Design review of a minibinder against SdhE

The target was the FAD assembly factor SdhE from Gammaproteobacteria.

Target sequence: MSEQNLNAEEHIRRLRWHCRRGIKEVEVLLVPFFEERYTQLNPQDQQRFELLLEQHDVDMFEWFTHRSKPEDPDLAHIVSLVLSRVGS

Starting binder sequence: RRIRVIEGEIPYSSSNEEESLRKVIRSIKRILREYLGIELSDEEFDNLLKIAYRELFERGWPAVVLVNNDKYMVFLELEDGRIKYRVYIYED

Predicted complex (target, then binder):
């Protein structure tokens, strides 16, 4: 197994761990999106998701519940994608 | 600016999963009418039931954010033989 494949697997494990959050509603939106959609995202959206995971739980909760909007357009985009998974 | 939270729970069994979810969605419908004046149509009701069943019982996620819009959010969770629900109502 190549070193790049091992590094990719380690990267995925770290992201999965980071999807666990102190606010349950945030976690419930992040975990299924990661498991069902992350590997199918283009590289830019993957990078946006990684940026999202670096944000504080309270900020994400406010964005996901429409109480505020991210100022960063990349964060605004990925928040919209996460919210779009459930529906129709 | 304030979020109001209304909570409840309904027991379920493996033989009546859909019926129990239907009871939960009826409770949510009553809450939305009472606090927001929103009447879910039969089509909206059926769509929510379909999504909840798919996520919790077909895909096996232990919880789902069933509805999320600029007025309210509905959260469902399976725990200890119960379907727990929370309705977050945005007051501003």
């Amino acid at each position: 197994m190549s070193e790049q494949n091992l590094n990719a697997e380690e990267h995925i494990r770290r992201l999965r761990w980071h999807c666990r959050r102190g606010i349950k509603e945030v976690e419930v939106l992040l975990v299924p999106f990661f498991e069902e959609r992350y590997t199918q995202l283009n590289p830019q959206d993957q990078q946006r998701f990684e940026l999202l995971l670096e944000q504080h739980d309270v900020d994400m909760f406010e964005w996901f519940t429409h109480r505020s909007k991210p100022e960063d357009p990349d964060l605004a985009h990925i928040v919209s994608l996460v919210l779009s998974r459930v529906g129709s | 600016r304030r979020i109001r939270v209304i909570e409840g729970e309904i027991p379920y069994s493996s033989s009546n999963e859909e019926e129990s979810l239907r009871k939960v969605i009826r409770s949510i419908k009553r809450i939305l009418r009472e606090y927001l004046g929103i009447e879910l149509s039969d089509e909206e009701f059926d769509n929510l039931l379909k999504i909840a069943y798919r996520e919790l019982f077909e895909r096996g996620w232990p919880a789902v954010v069933l509805v999320n819009n600029d007025k309210y959010m509905v959260f469902l969770e399976l725990e200890d033989g119960r379907i727990k629900y929370r309705v977050y109502i945005y007051e501003d």

No affinity measurements support this review; its structures and binding outcomes are all predictions.

In round 1, W61Y+V64F greatly weakened the predicted association relative to the starting design. The binder's loop residue Trp61 had rested against target Val31, Pro32, Glu35 and Glu36 and hydrogen-bonded to Glu36. Tyrosine kept only the packing on Pro32 and Glu36. On binder strand 2, the new Phe64 reached target Leu29, while Asn68 lost a hydrogen bond to the target backbone. The smaller ring at 61 probably contributed, but the changes were not separated.

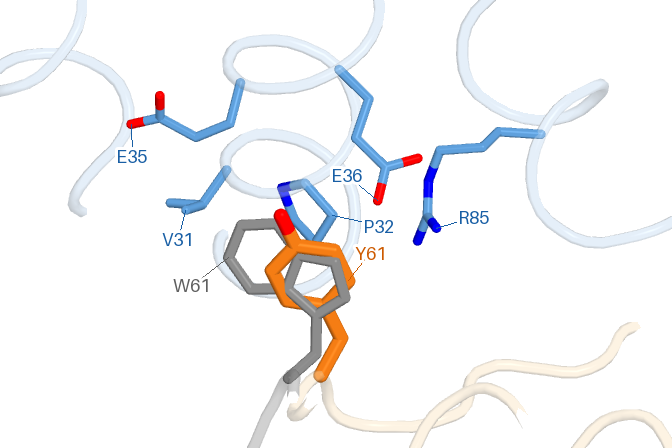
W61Y beside target Val31, Pro32, Glu35 and Glu36, with the old side chain gray, the new one orange and target residues blue. Each close-up shows one of several predicted models, with close polar atoms joined by dashes; a bond that most other predictions lack is treated as absent in the text.

In round 2, E55Y was very harmful to predicted binding. Glu55, on binder helix 2, had formed a salt bridge with target Arg85, which neutral tyrosine cannot do. The variant could not be placed reliably on the target, so its contacts were unknown.

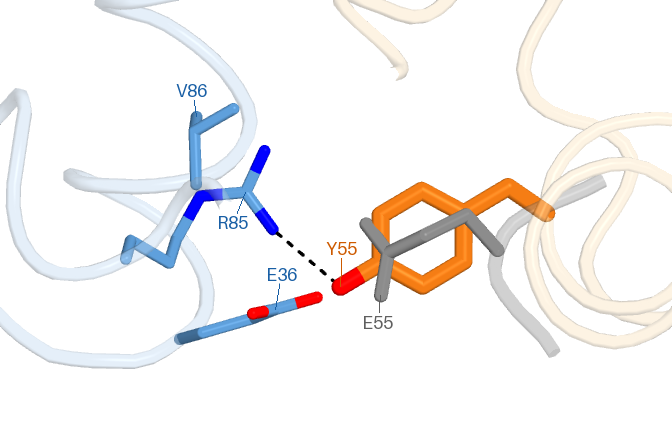
E55Y near target Glu36, Arg85 and Val86.

In round 3, with R54E+R86M, modelled binding appeared enhanced, and this design became the running best. Position 54, on binder helix 2, made no lasting target contact with either residue. On strand 4, Met86 gave up the arginine's salt bridge to target Glu25 and formed nothing stable in its place. Elsewhere, binder Val65 gained hydrophobic contact with target Val28 and Val86. That packing may have helped, but contacts at the changed positions did not explain the gain.

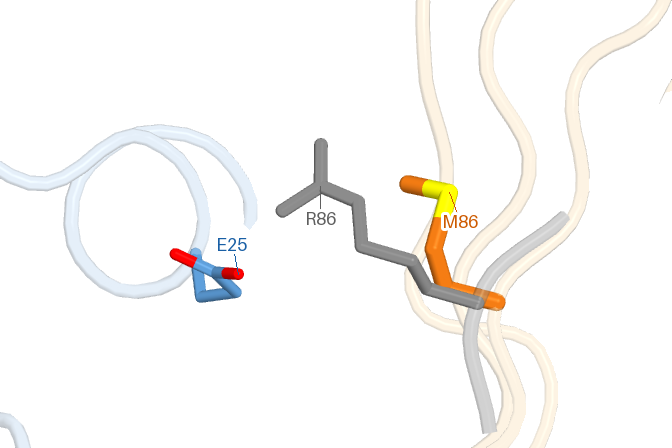
R86M beside target Glu25.

In round 4, M73F sharply weakened the computed association relative to the running best. At this strand 3 position, both side chains lay against target Glu25 and Thr65. However, binder Val65 lost its new packing, and the backbone of binder Arg1 lost a hydrogen bond to target Arg67. A rigid ring may have displaced the sheet where flexible methionine had fitted.

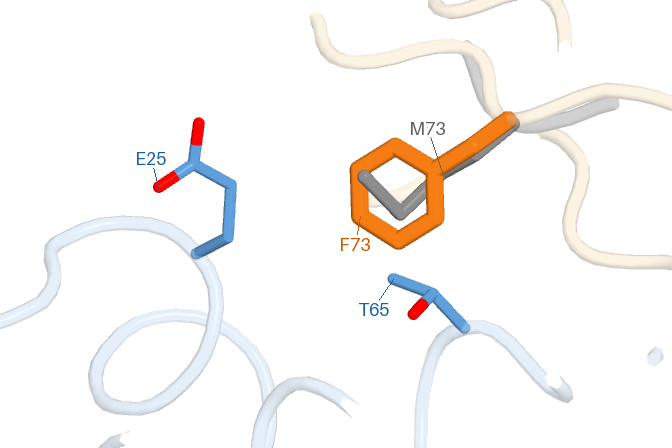
M73F beside target Glu25 and Thr65.

In round 5, R1S+M73F was highly detrimental to predicted binding. At the binder's N terminus, Ser1 hydrogen-bonded to target Arg67 but lacked the arginine's packing, while Phe73 reached target Phe61 as well as Glu25 and Thr65. The binder shifted, gaining contacts through Pro62 and Val64 but separating its Ile3 from target Arg67 and its Ala63 from target Val28. Given round 4, the phenylalanine was the likelier cause.

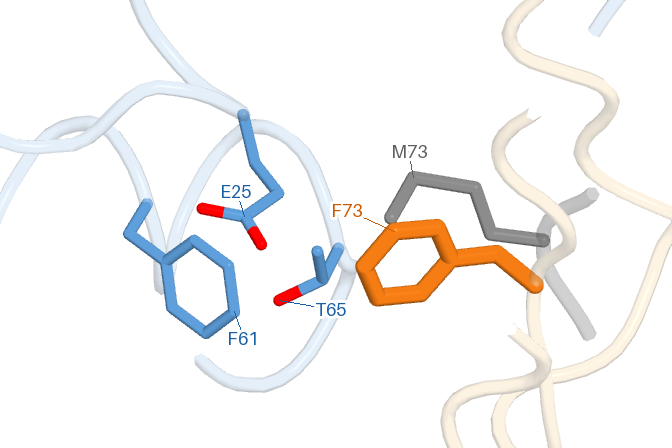
M73F among target Glu25, Phe61 and Thr65.

In round 6, with Y90N, modelled binding appeared diminished. Tyr90, on binder strand 4, had leaned on target Thr65, whereas asparagine hydrogen-bonded to that residue's backbone. Binder Val65 also left target Val28, and binder Asn69 lost its bond to the backbone of target Ser88. In this setting, the new bond apparently did not repay those losses.

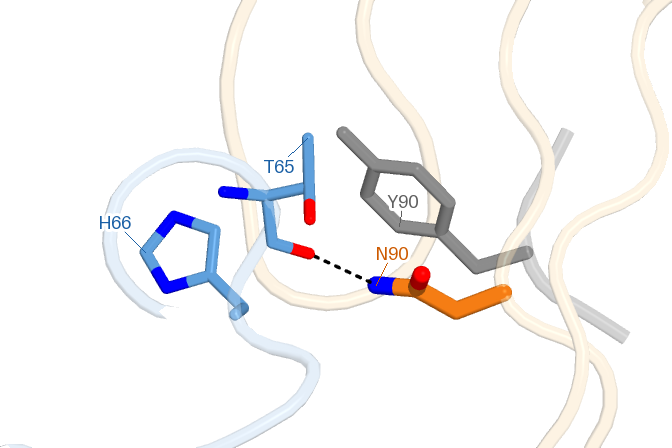
Y90N beside target Thr65 and His66.

In round 7, I3M+N68A strengthened the predicted association, and both changes were carried forward. On binder strand 1, Met3 kept the isoleucine's contacts with target Phe61 and Arg67 and added Thr65. On strand 2, Ala68 gave up the asparagine's hydrogen bonds to target Phe64 and His66 but retained the backbone pairing with Gly87. Binder Leu66 now also paired with Gly87, and binder Asp70 settled against His66. Longer reach at 3 and less bulk at 68 could each have improved the fit.

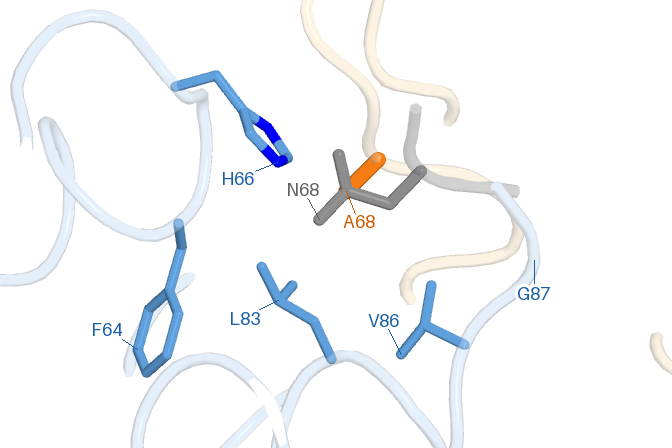
N68A among target Phe64, His66 and Gly87.

In round 8, E58D+W61I was very harmful to computed binding. Neither acid at position 58, on binder helix 2, engaged the target consistently. Ile61 lost the tryptophan's packing on target Val31, Pro32 and Glu35 and its hydrogen bond to Glu36. The salt bridge from binder Glu55 to target Arg85 also broke.

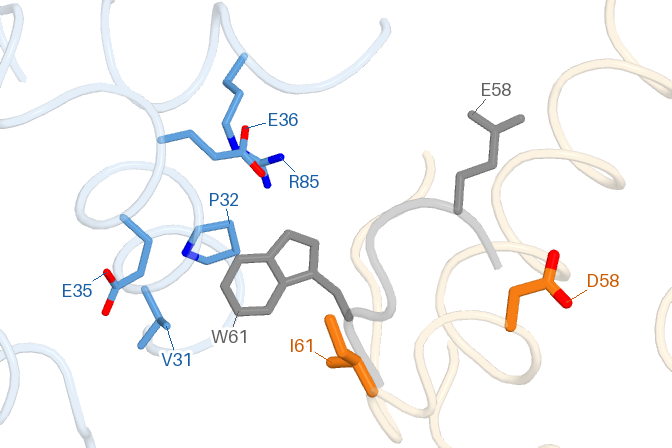
E58D+W61I near target Val31, Pro32, Glu35, Glu36 and Arg85.

In round 9, with W61I alone, predicted binding appeared greatly diminished. Ile61 again held no stable contact, and binder Glu55 again lost target Arg85, so this change was damaging without E58D. Hydrophobicity alone seemed insufficient: a short, branched side chain offers neither the indole's broad face for the target helix nor its NH donor for Glu36.

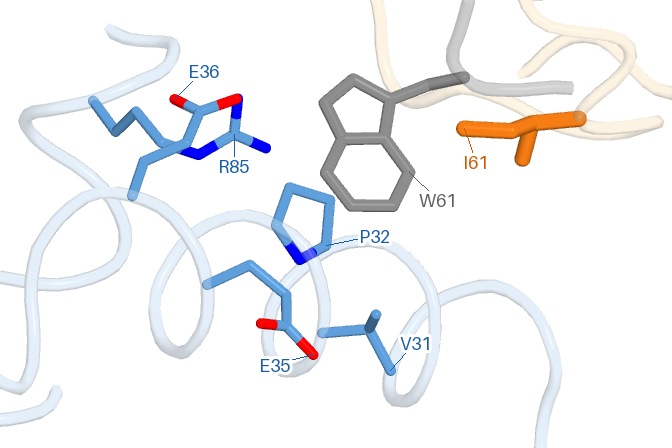
W61I near target Val31, Pro32, Glu35, Glu36 and Arg85.

In round 10, A68H+Y90E greatly weakened the modelled association. Binder His68 hydrogen-bonded to target His66 and the backbones of Leu83 and Val86, and binder Glu90 formed a salt bridge with target Arg67, which the tyrosine had only grazed. Yet binder residues 66 and 68 both lost their backbone pairing with target Gly87, and binder Asn69 lost its bonds to His66 and Ser88. That network was plausibly worth more than the added side-chain contacts.

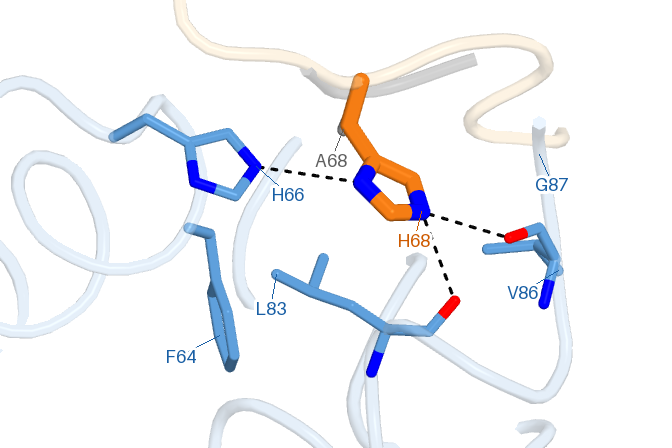
A68H among target His66, Leu83, Val86 and Gly87.

In round 11, N69G+F75E was severely harmful to predicted binding, and no dependable bound arrangement emerged. Asn69, on binder strand 2, had bonded to target His66 and Ser88, while Phe75, on strand 3, had covered target Lys24, Glu25 and Val28. Glutamate would put a negative charge beside Glu25 and remove hydrophobic cover, and glycine could loosen the strand. Either might have been responsible.

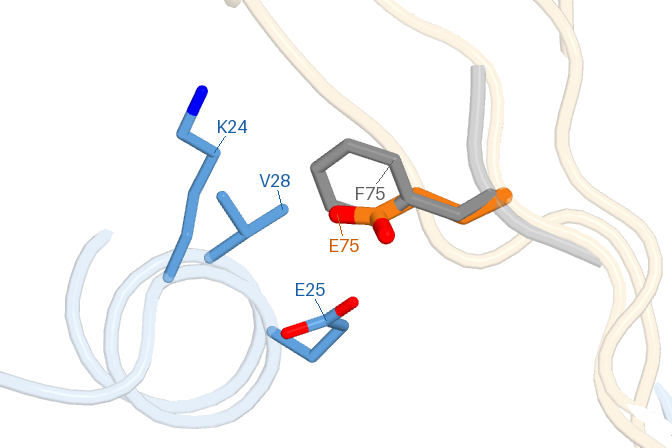
F75E laid onto the earlier design's pose, beside target Lys24, Glu25 and Val28.

In round 12, with E54R+A68N, computed binding appeared diminished. Both changes restored starting residues, and binder position 54 still had no lasting target contact. Asn68 recovered its bond to the backbone of target Phe64, but binder Leu66 and Asn69 lost their backbone bonds to target Gly87 and His66, respectively. As with histidine, a larger residue at 68 seemed to disturb its neighbors, although a charge effect from Arg54 could not be excluded.

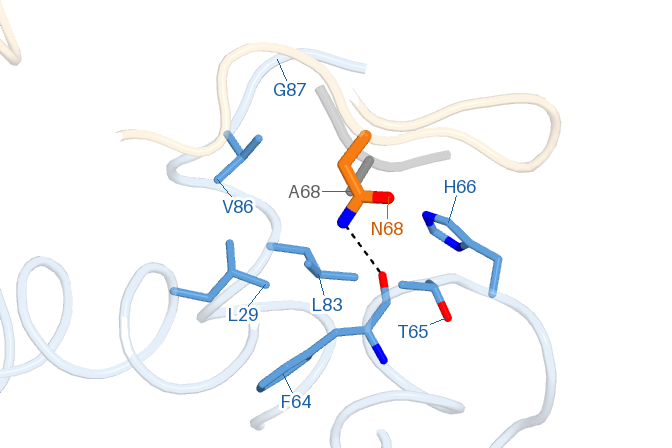
A68N among target Phe64, His66 and Gly87.

In round 13, E55Y markedly weakened the predicted association relative to the running best. Binder Tyr55 hydrogen-bonded to target Glu36 and Arg85, removing both the glutamate's like-charge approach to Glu36 and its salt bridge with Arg85. Binder Trp61 lost its bond to Glu36, and binder Leu66 its pairing with target Gly87. Together with round 2, this suggested that the salt bridge outweighed the nearby repulsion.

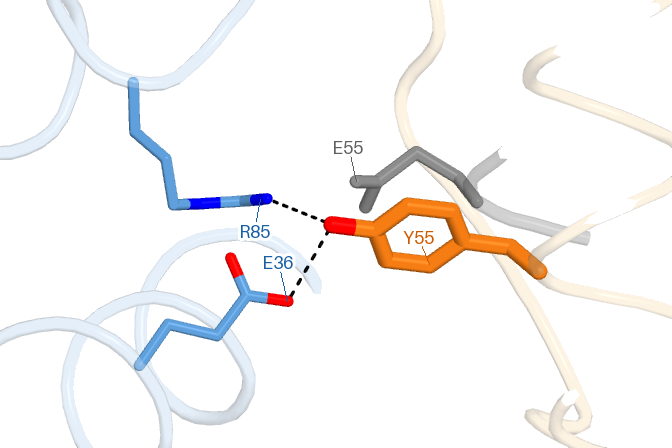
E55Y beside target Glu36 and Arg85.

In round 14, L66N+F75W was very damaging to modelled binding, leaving no trustworthy placement on the target. Leu66, on binder strand 2, had paired through its backbone with target Gly87, and binder Phe75 had lain across target Lys24, Glu25 and Val28. Asparagine may have destabilized the strand, or tryptophan may have been too bulky for that patch.

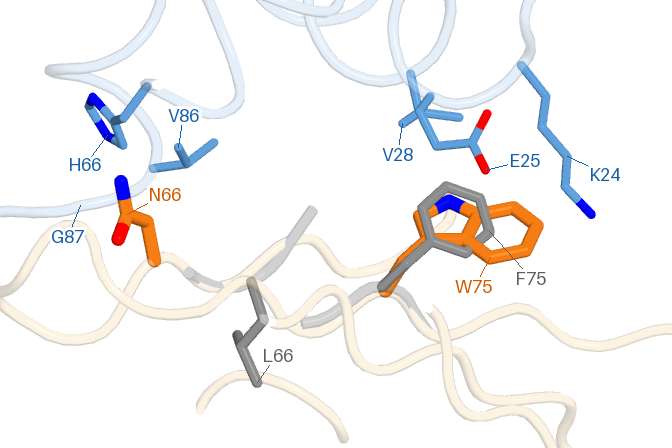
L66N+F75W near target Lys24, Glu25, Val28 and Gly87.

In round 15, with E55Y+W61E, predicted binding appeared far weaker, and the complex could not be modelled with confidence. The pair removed both the binder's acidic partner for target Arg85 and its ring over target Val31 and Pro32. Glu61 might also have been repelled by target Glu35 and Glu36, though E55Y had already been costly alone.

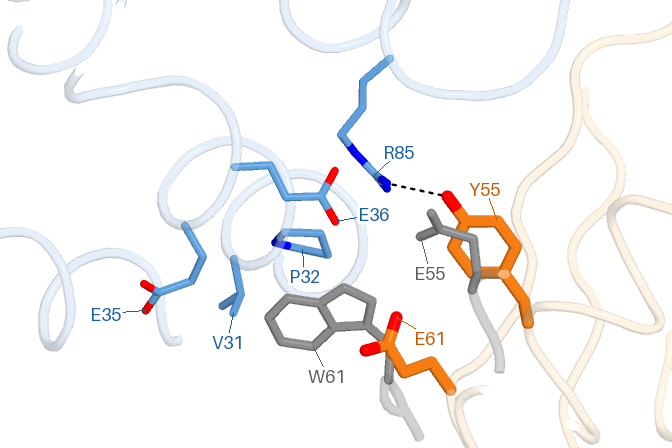
E55Y+W61E near target Val31, Pro32, Glu35, Glu36 and Arg85.

In round 16, Y90N strengthened the predicted association and was kept. Binder Tyr90 had by now only brushed target Thr65 and Arg67. Asn90 hydrogen-bonded to the Thr65 backbone, and binder Tyr88 gained contact with target Phe61. The same change had hurt in round 6, before I3M+N68A. With binder Met3 now covering Thr65, the ring at 90 had perhaps become dispensable, and this time no contacts were lost elsewhere.

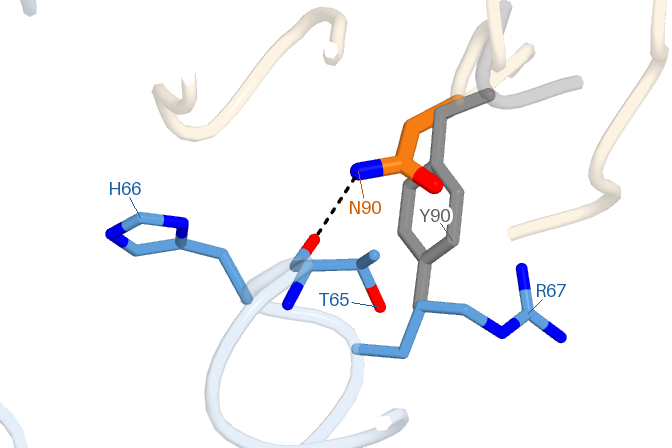
Y90N beside target Thr65, His66 and Arg67.

The best design overall came from round 16. It carried I3M+R54E+N68A+R86M+Y90N and was predicted to bind far better than the starting design.

Final binder sequence: RRMRVIEGEIPYSSSNEEESLRKVIRSIKRILREYLGIELSDEEFDNLLKIAYEELFERGWPAVVLVANDKYMVFLELEDGRIKYMVYINED

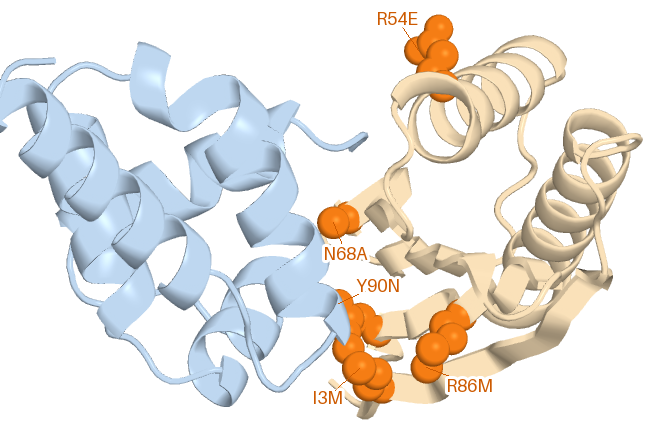
The final complex, with the target pale blue, the binder pale orange and side chains that differ from the start as orange spheres.

Against SdhE, the predictions favored a binder with tryptophan at 61, covering target Val31 and Pro32 and bonding to Glu36, and glutamate at 55, paired with target Arg85. On the binder's sheet, they favored flexible Met73 against target Glu25 and Thr65, and Phe75 over target Lys24, Glu25 and Val28, although Phe75 was only replaced alongside other changes. Binder Ala63, Val65, Glu77 and Tyr88 also supported the interface but were never varied.

They also favored a small residue at 68, with binder residues 66 to 69 hydrogen-bonded to the backbone of target Gly87 and Ser88, and methionine at 3 against target Phe61, Thr65 and Arg67. Asparagine at 90 helped only once Met3 and Ala68 were present. They argued against smaller residues at 61, tyrosine at 55, phenylalanine at 73 and, less certainly, glutamate or tryptophan at 75 and side chains at 68 that added hydrogen bonds at the expense of backbone pairing.